Researcher: The target is the heavy metal-binding domain-containing protein from Enterococcus.

Target sequence: MKQRYSSTDQNPLDHILLSTGNVNRSYLVRDLVFATDEKKIHLFASDTDTDTLFHDIIIKLKEKAHEYGADAIINCHFSYEQVGTREAASLQIFAYGTIVQFKPATIGG

Starting minibinder: SNPYAMMIQLLPILLDISQIRAEHPINVEARSKEMADINRNRVKKSNNITEDQKKILRELLDSIEAAGKSPKFKEDIEKVIRKLQELLKELS

A model of the two together, with the target as the first chain:
């Protein structure tokens, strides 16, 4: 994560749209993308961490989409499962989506 | 319930794969293997399913990977979808 976010420059991942459904744009499908992450459960013991929970996995998806020059990741699905022992529980997070590029020029939808 | 969580999670993925239109060639073999490998690890780590259920899930994931190598990819994925739907009905 050391070089992905700079306070002074636009993050190139900011241009990639993420949707749990479709988009109202013509597009070319480039690929499917999968990502996994794991978080210690103590992060859920505080009242603060829902946004933080999925942040890293969304970045992982967008990083892969960025390699394709994607405009969006559509039909995204997220899931999670608690694993580990009672003393060392963690949350496994799984995500996937479809990487698309919007068609240029005369096609508006 | 927890015993169904991985099967339920696979269904939307399989439906999306079965519906992909090939305007751009997707390496379905590589993506099917990647999906199967990720979910094999999830099955291995799961605390919530029996060994019989793990066996069923591993066989499902093997079928997904095999479909990725098949010249009838879409047909074979649709068979996996039907099997998953049947398994979900039997476990409810």

Modeller: All structures and binding effects here come from computational prediction, not laboratory measurement.

Researcher: What does I13Q+H24D do to the binder?

Modeller: Predicted affinity decreases sharply. In the starting binder, I13 in helix 1 rests on target Y96, while loop residue H24 grazes target V29 and R30. The variant has no reliable placement. Putting a polar amide against an aromatic ring may hurt, but the two mutations cannot be separated.

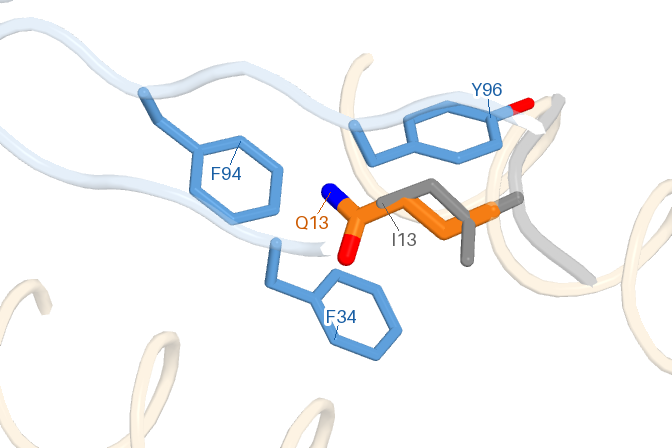
Binder I13Q overlaid on the earlier pose near target F34, F94 and Y96, with the old side chain gray, the new one orange and target residues blue. Each close-up shows one of several predicted models, with close polar atoms joined by dashes; the description keeps to bonds found in a majority of the models.

Researcher: And I38H+N47L, also from the start?

Modeller: Predicted binding is much weaker. Binder I38 in helix 2 originally sits against target F34, T36 and F94, and loop residue N47 hydrogen-bonds to the backbone of target G84. No dependable pose emerges. Histidine may be too polar for that patch, and leucine's side chain cannot hydrogen-bond.

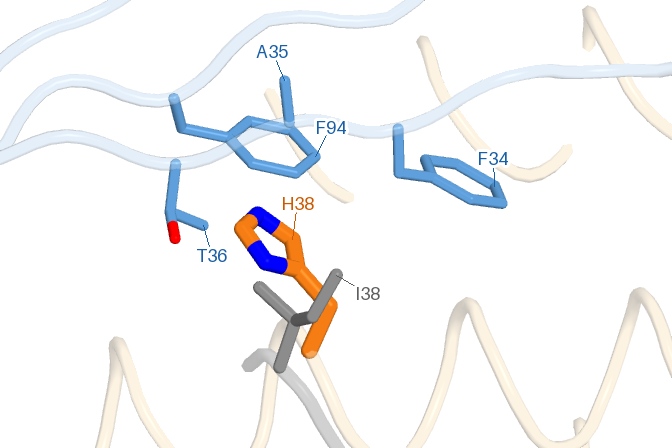
Binder I38H overlaid on the earlier pose near target F34, T36 and F94.

Researcher: How does N39F+I56T fare?

Modeller: It comes out ahead in the prediction and becomes the best design so far. Neither N39 in binder helix 2 nor I56 in helix 3 had a steady target contact. T56 still has none, while F39 brushes target F94. The binder shifts, bringing its I13 onto target F34 and its H24 onto target V29. An extra ring beside the aromatic patch plausibly helps, though neither mutation is tested alone.

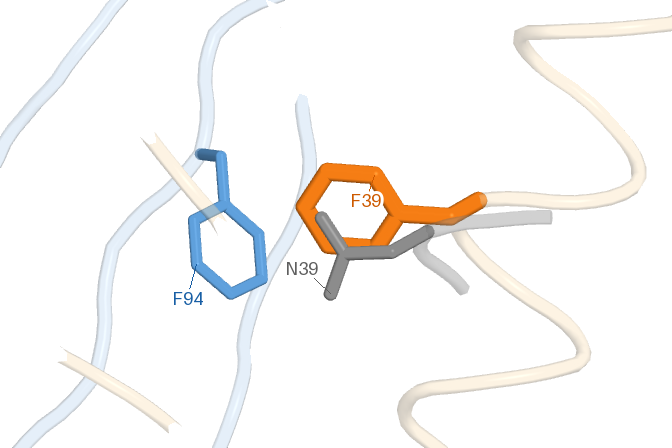
Binder N39F beside target F94.

Researcher: With those carried forward, what about I13E+D52E?

Modeller: The pair is predicted to be strongly deleterious. Binder I13 was packed against target F34, F94 and Y96, whereas D52 in helix 3 had no regular partner on the target. The variant cannot be placed with confidence, so its contacts offer no explanation.

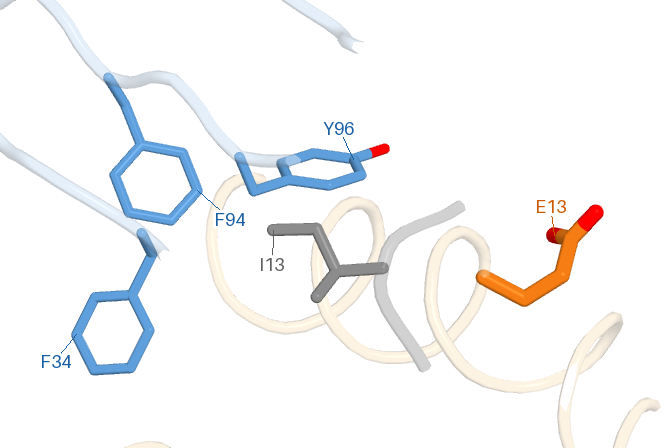
Binder I13E beside target F34, F94 and Y96.

Researcher: What happens with I13M+I20H?

Modeller: It comes out far behind in the prediction. Binder M13 keeps isoleucine's aromatic partners. Further along helix 1, I20 lay against target L32 and T98; H20 retains the L32 contact and hydrogen-bonds to T98. With so much preserved, the contacts do not readily explain the drop.

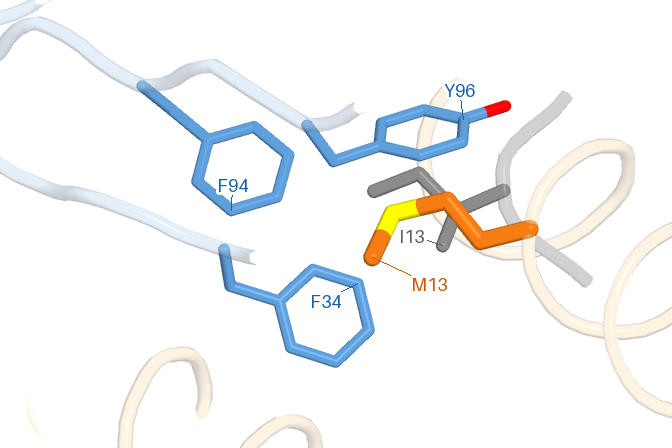
Binder I13M beside target F34, F94 and Y96.

Researcher: And I26V+R31Q?

Modeller: Predicted affinity decreases greatly. Binder R31 in helix 2 formed a salt bridge with target D31 and lay along target L32 and F34. The shorter, uncharged glutamine hardly reaches them. In the binder's loop, V26 loses isoleucine's contact with target D31, and the pose shifts. A loosened hold around that aspartate is a likely cause.

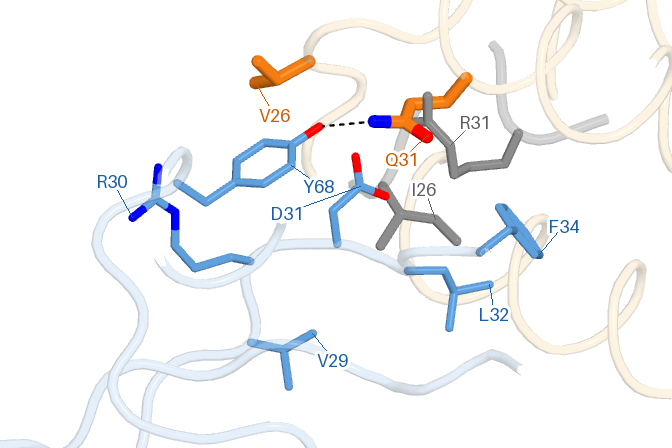
Binder I26V+R31Q near target V29, R30, D31, L32 and F34.

Researcher: What does I26L+E34D give?

Modeller: Much weaker predicted binding. Binder L26 also loses the contact with target D31. In helix 2, the shorter D34 stays against target F34 but lacks glutamate's salt bridge to target K64. Binder D16 and H24 also leave target Y96 and V29, respectively, so no single loss can be blamed.

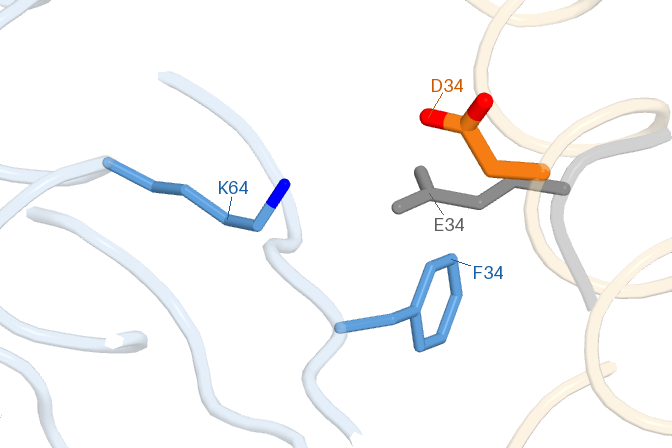
Binder E34D beside target F34 and K64.

Researcher: How about I13L+H24W?

Modeller: This variant falls far behind in the prediction. Binder I13 was against the target's aromatic patch and H24 against target V29, and no trustworthy pose remains. Leucine's different branching or tryptophan's bulk could spoil the fit, even though both are hydrophobic.

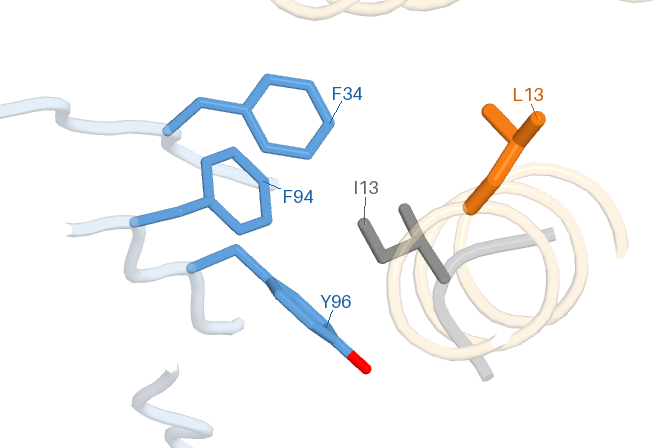
Binder I13L overlaid on the earlier pose near target F34, F94 and Y96.

Researcher: And D16N+I26S?

Modeller: Predicted affinity decreases steeply. Binder D16 in helix 1 hydrogen-bonded to target Y96, whereas N16 lies against target L32 in a shifted pose. The small S26 loses the loop isoleucine's contact with target D31. A carboxylate may suit the tyrosine hydroxyl better than an amide, though the loop change could matter as much.

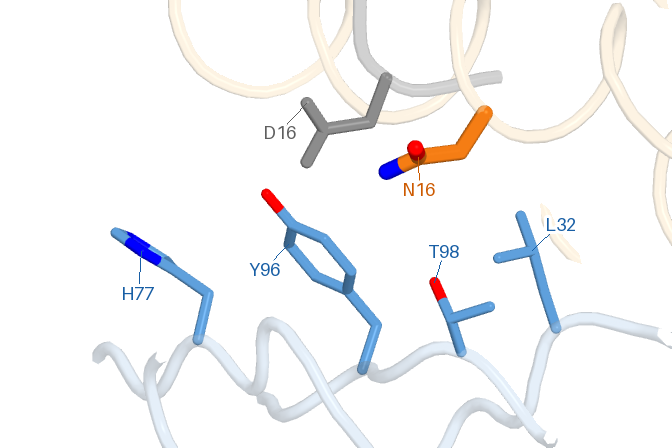
Binder D16N near target L32, H77, Y96 and T98.

Researcher: What about I13E+R21M?

Modeller: Predicted affinity increases, making this the best design so far. Binder E13 gives up isoleucine's contacts with target F34 and Y96, keeps F94, and hydrogen-bonds to target H77 and S79. Binder I17 gains contacts with target F34 and F94. Also in helix 1, M21 reaches target L32, where R21 had no steady contact.

I13E fared badly alongside D52E on the same background, so the accompanying mutation matters. Perhaps M21 helps seat the helix where glutamate can find polar partners.

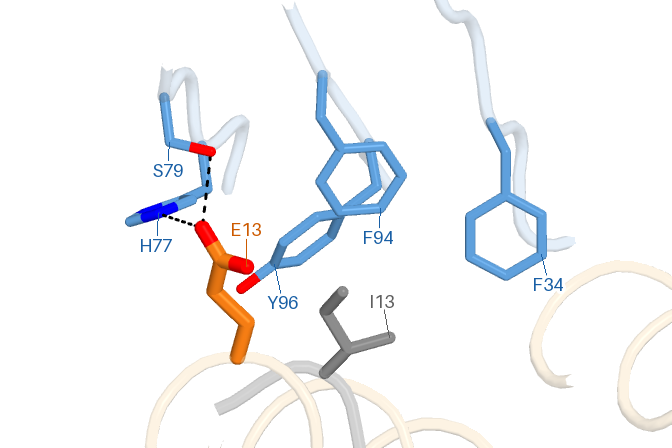
Binder I13E near target F34, H77, S79, F94 and Y96.

Researcher: Building on that design, what does E34R+R42D do?

Modeller: It is predicted to be highly deleterious. Binder E34 paired with target K64, and R42 in helix 2 leaned on target F94. With both charges reversed, the placement is uncertain. Arginine may repel the lysine, and aspartate lacks a long side chain to lay across the ring.

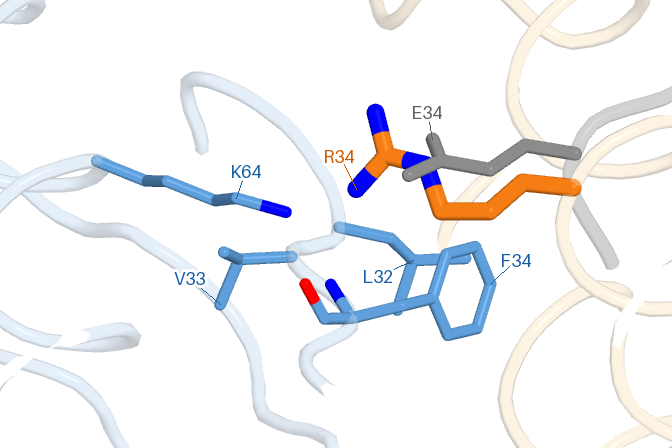
Binder E34R overlaid on the earlier pose near target F34 and K64.

Researcher: And I17L+M21V?

Modeller: Predicted binding is far weaker. Binder I17 nestled among target F34, F94 and Y96, with M21 on target L32. The variant finds no convincing pose. Both replacements are nonpolar, which suggests that shape or reach matters at one or both positions.

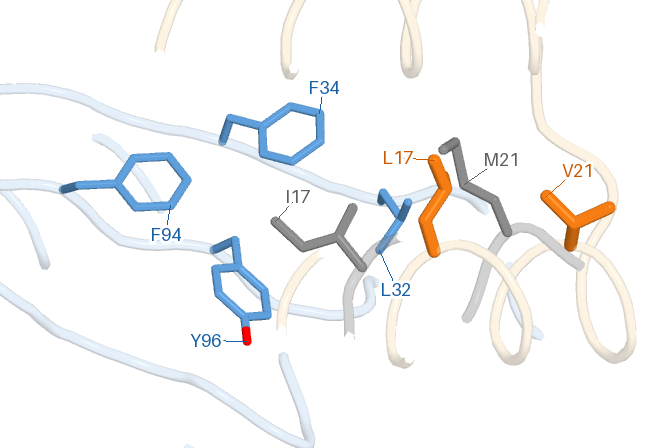
Binder I17L+M21V overlaid on the earlier pose near target L32, F34, F94 and Y96.

Researcher: How does E34D+S46N compare?

Modeller: It is predicted to be roughly neutral and is not kept. Binder D34 again holds target F34 while losing the bridge to K64. Loop residue N46 skims target E81, where S46 had no lasting contact. The salt bridge therefore seems dispensable in this setting.

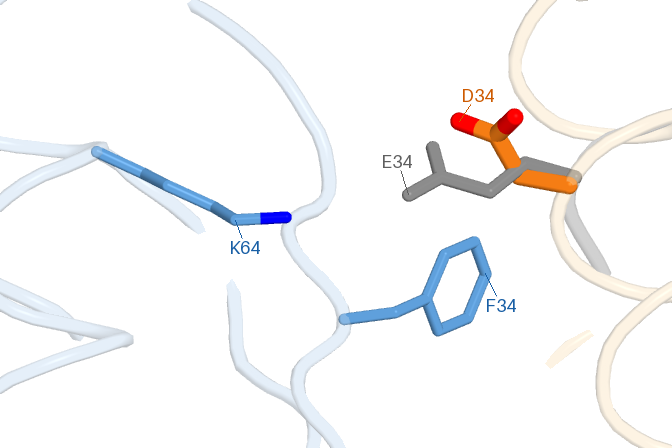
Binder E34D beside target F34 and K64.

Researcher: What about E13A+M35Y?

Modeller: That comes out behind in the prediction. Binder A13 touches target Y96 but cannot make glutamate's hydrogen bonds to target H77 and S79. In helix 2, Y35 keeps methionine's contact with target F34 and adds F94, which binder I17 loses. The new packing may not make up for the lost polar bonds.

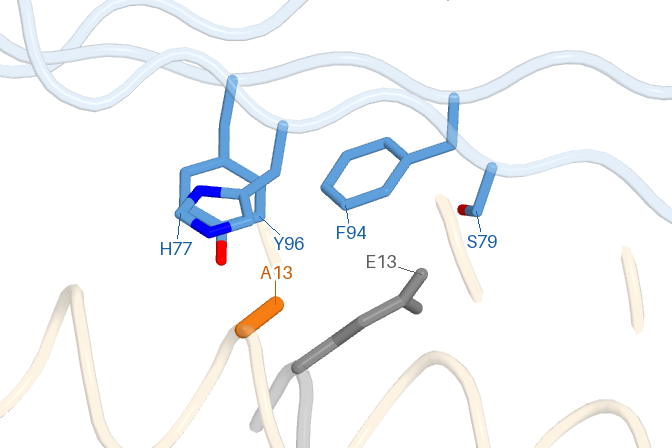
Binder E13A near target H77, S79, F94 and Y96.

Researcher: And I20V+E34K?

Modeller: There is a large decrease in predicted affinity. Binder I20 rested on target L32 and E34 paired with target K64; the variant has no reliable pose. As with E34R, a positive charge near that lysine may be unwelcome, although valine's shorter reach could contribute.

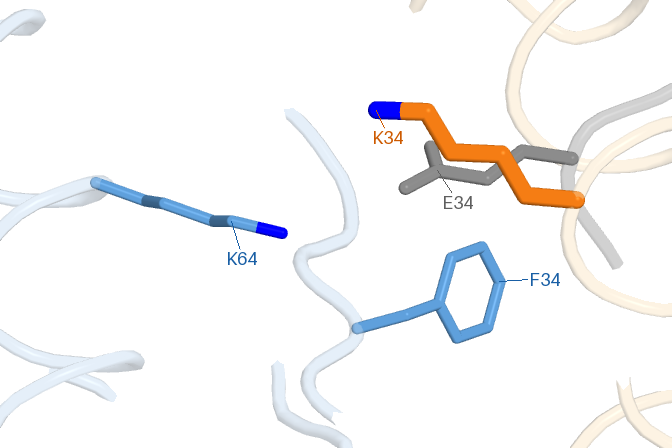
Binder E34K overlaid on the earlier pose near target F34 and K64.

Researcher: What happens with I26V+I38F?

Modeller: Predicted binding is weaker. Binder V26 only grazes target V29, R30 and D31, where isoleucine packed against the first two. Binder F38 still meets target F34, T36 and F94, but binder Q9 and E13 lose their hydrogen bonds to target Y80 and H77, respectively. The larger ring may disturb how helix 1 sits.

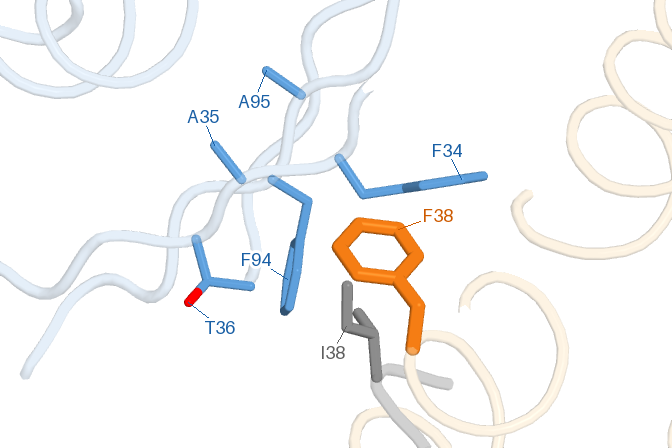
Binder I38F near target F34, T36 and F94.

Researcher: How about N41K+K79E?

Modeller: Predicted affinity is essentially unchanged, and neither mutation is carried forward. Binder N41 in helix 2 only brushed target Q92, and K41 has no steady contact. Position 79 in binder helix 4 has none before or after. Both appear peripheral to the interface.

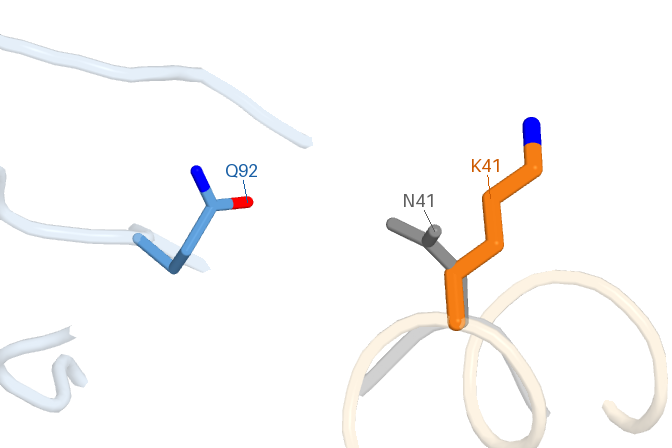
Binder N41K beside target Q92.

Researcher: And F39W+K45L?

Modeller: The prediction puts it far behind. Binder F39 had settled against target F94, a contact the bulkier W39 loses. In helix 2, L45 trades lysine's salt bridge with target E38 for a glancing touch on target Q92. Helix 1 also loses hydrogen bonds to target Y80 and H77. Either mutation could be responsible.

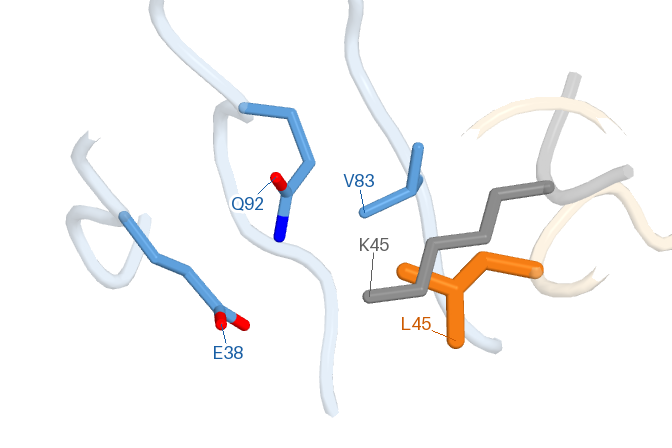
Binder K45L near target E38, V83 and Q92.

Researcher: What does Q9K+M21K do?

Modeller: It is predicted to be severely deleterious. Binder Q9 in helix 1 hydrogen-bonded to the backbone of target Y80, and M21 lay on target L32. No clear pose emerges. Lysine can donate hydrogen bonds but, unlike glutamine, cannot accept them through its side chain, and its charge probably suits the leucine surface poorly.

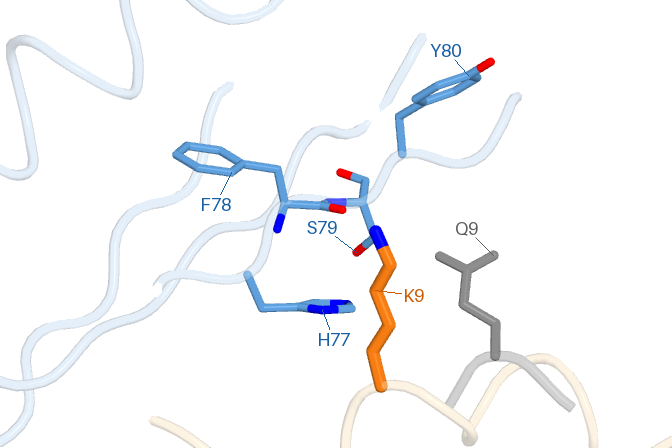
Binder Q9K overlaid on the earlier pose near target H77, S79 and Y80.

Researcher: Which design is best overall?

Modeller: The one carrying I13E+R21M+N39F+I56T, whose predicted binding is much stronger than the starting design's, with a confidently modelled interface.

Final sequence: SNPYAMMIQLLPELLDISQIMAEHPINVEARSKEMADIFRNRVKKSNNITEDQKKTLRELLDSIEAAGKSPKFKEDIEKVIRKLQELLKELS

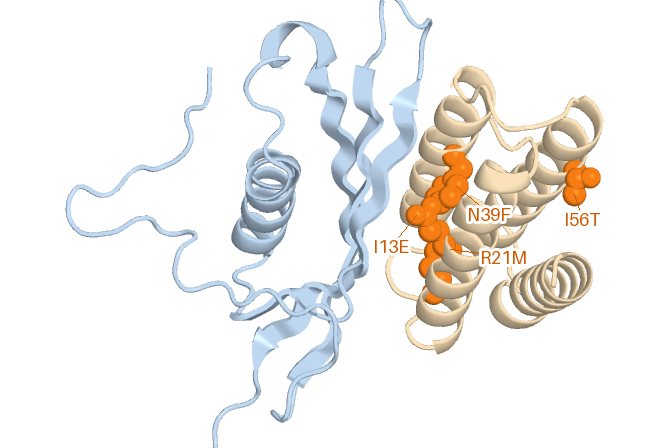
The final complex, with the target pale blue, the binder pale orange and side chains that differ from the start as orange spheres.

Researcher: What does this target want from a binder?

Modeller: The predictions favor well-fitted nonpolar side chains over the target's strand residues L32, F34, F94 and Y96. Binder I17, I20 and M21 supply them from helix 1, and M35, I38 and F39 from helix 2, with loop residues H24 and I26 against target V29.

Around that patch, they favor matched polar partners: binder Q9 for the target's Y80 backbone, E13 for target H77 and S79 when M21 accompanies it, and D16 for target Y96. Positive binder residues R31 and K45 meet target D31 and E38, while binder position 34, near target K64, fares best as an acid.

The predictions argue against a positive charge at binder position 34, shortening R31, replacing I26, or adding bulk at 38 and 39, and they warn against assuming that similar hydrophobic residues are interchangeable. Because the mutations come in pairs, each single-position preference remains an inference.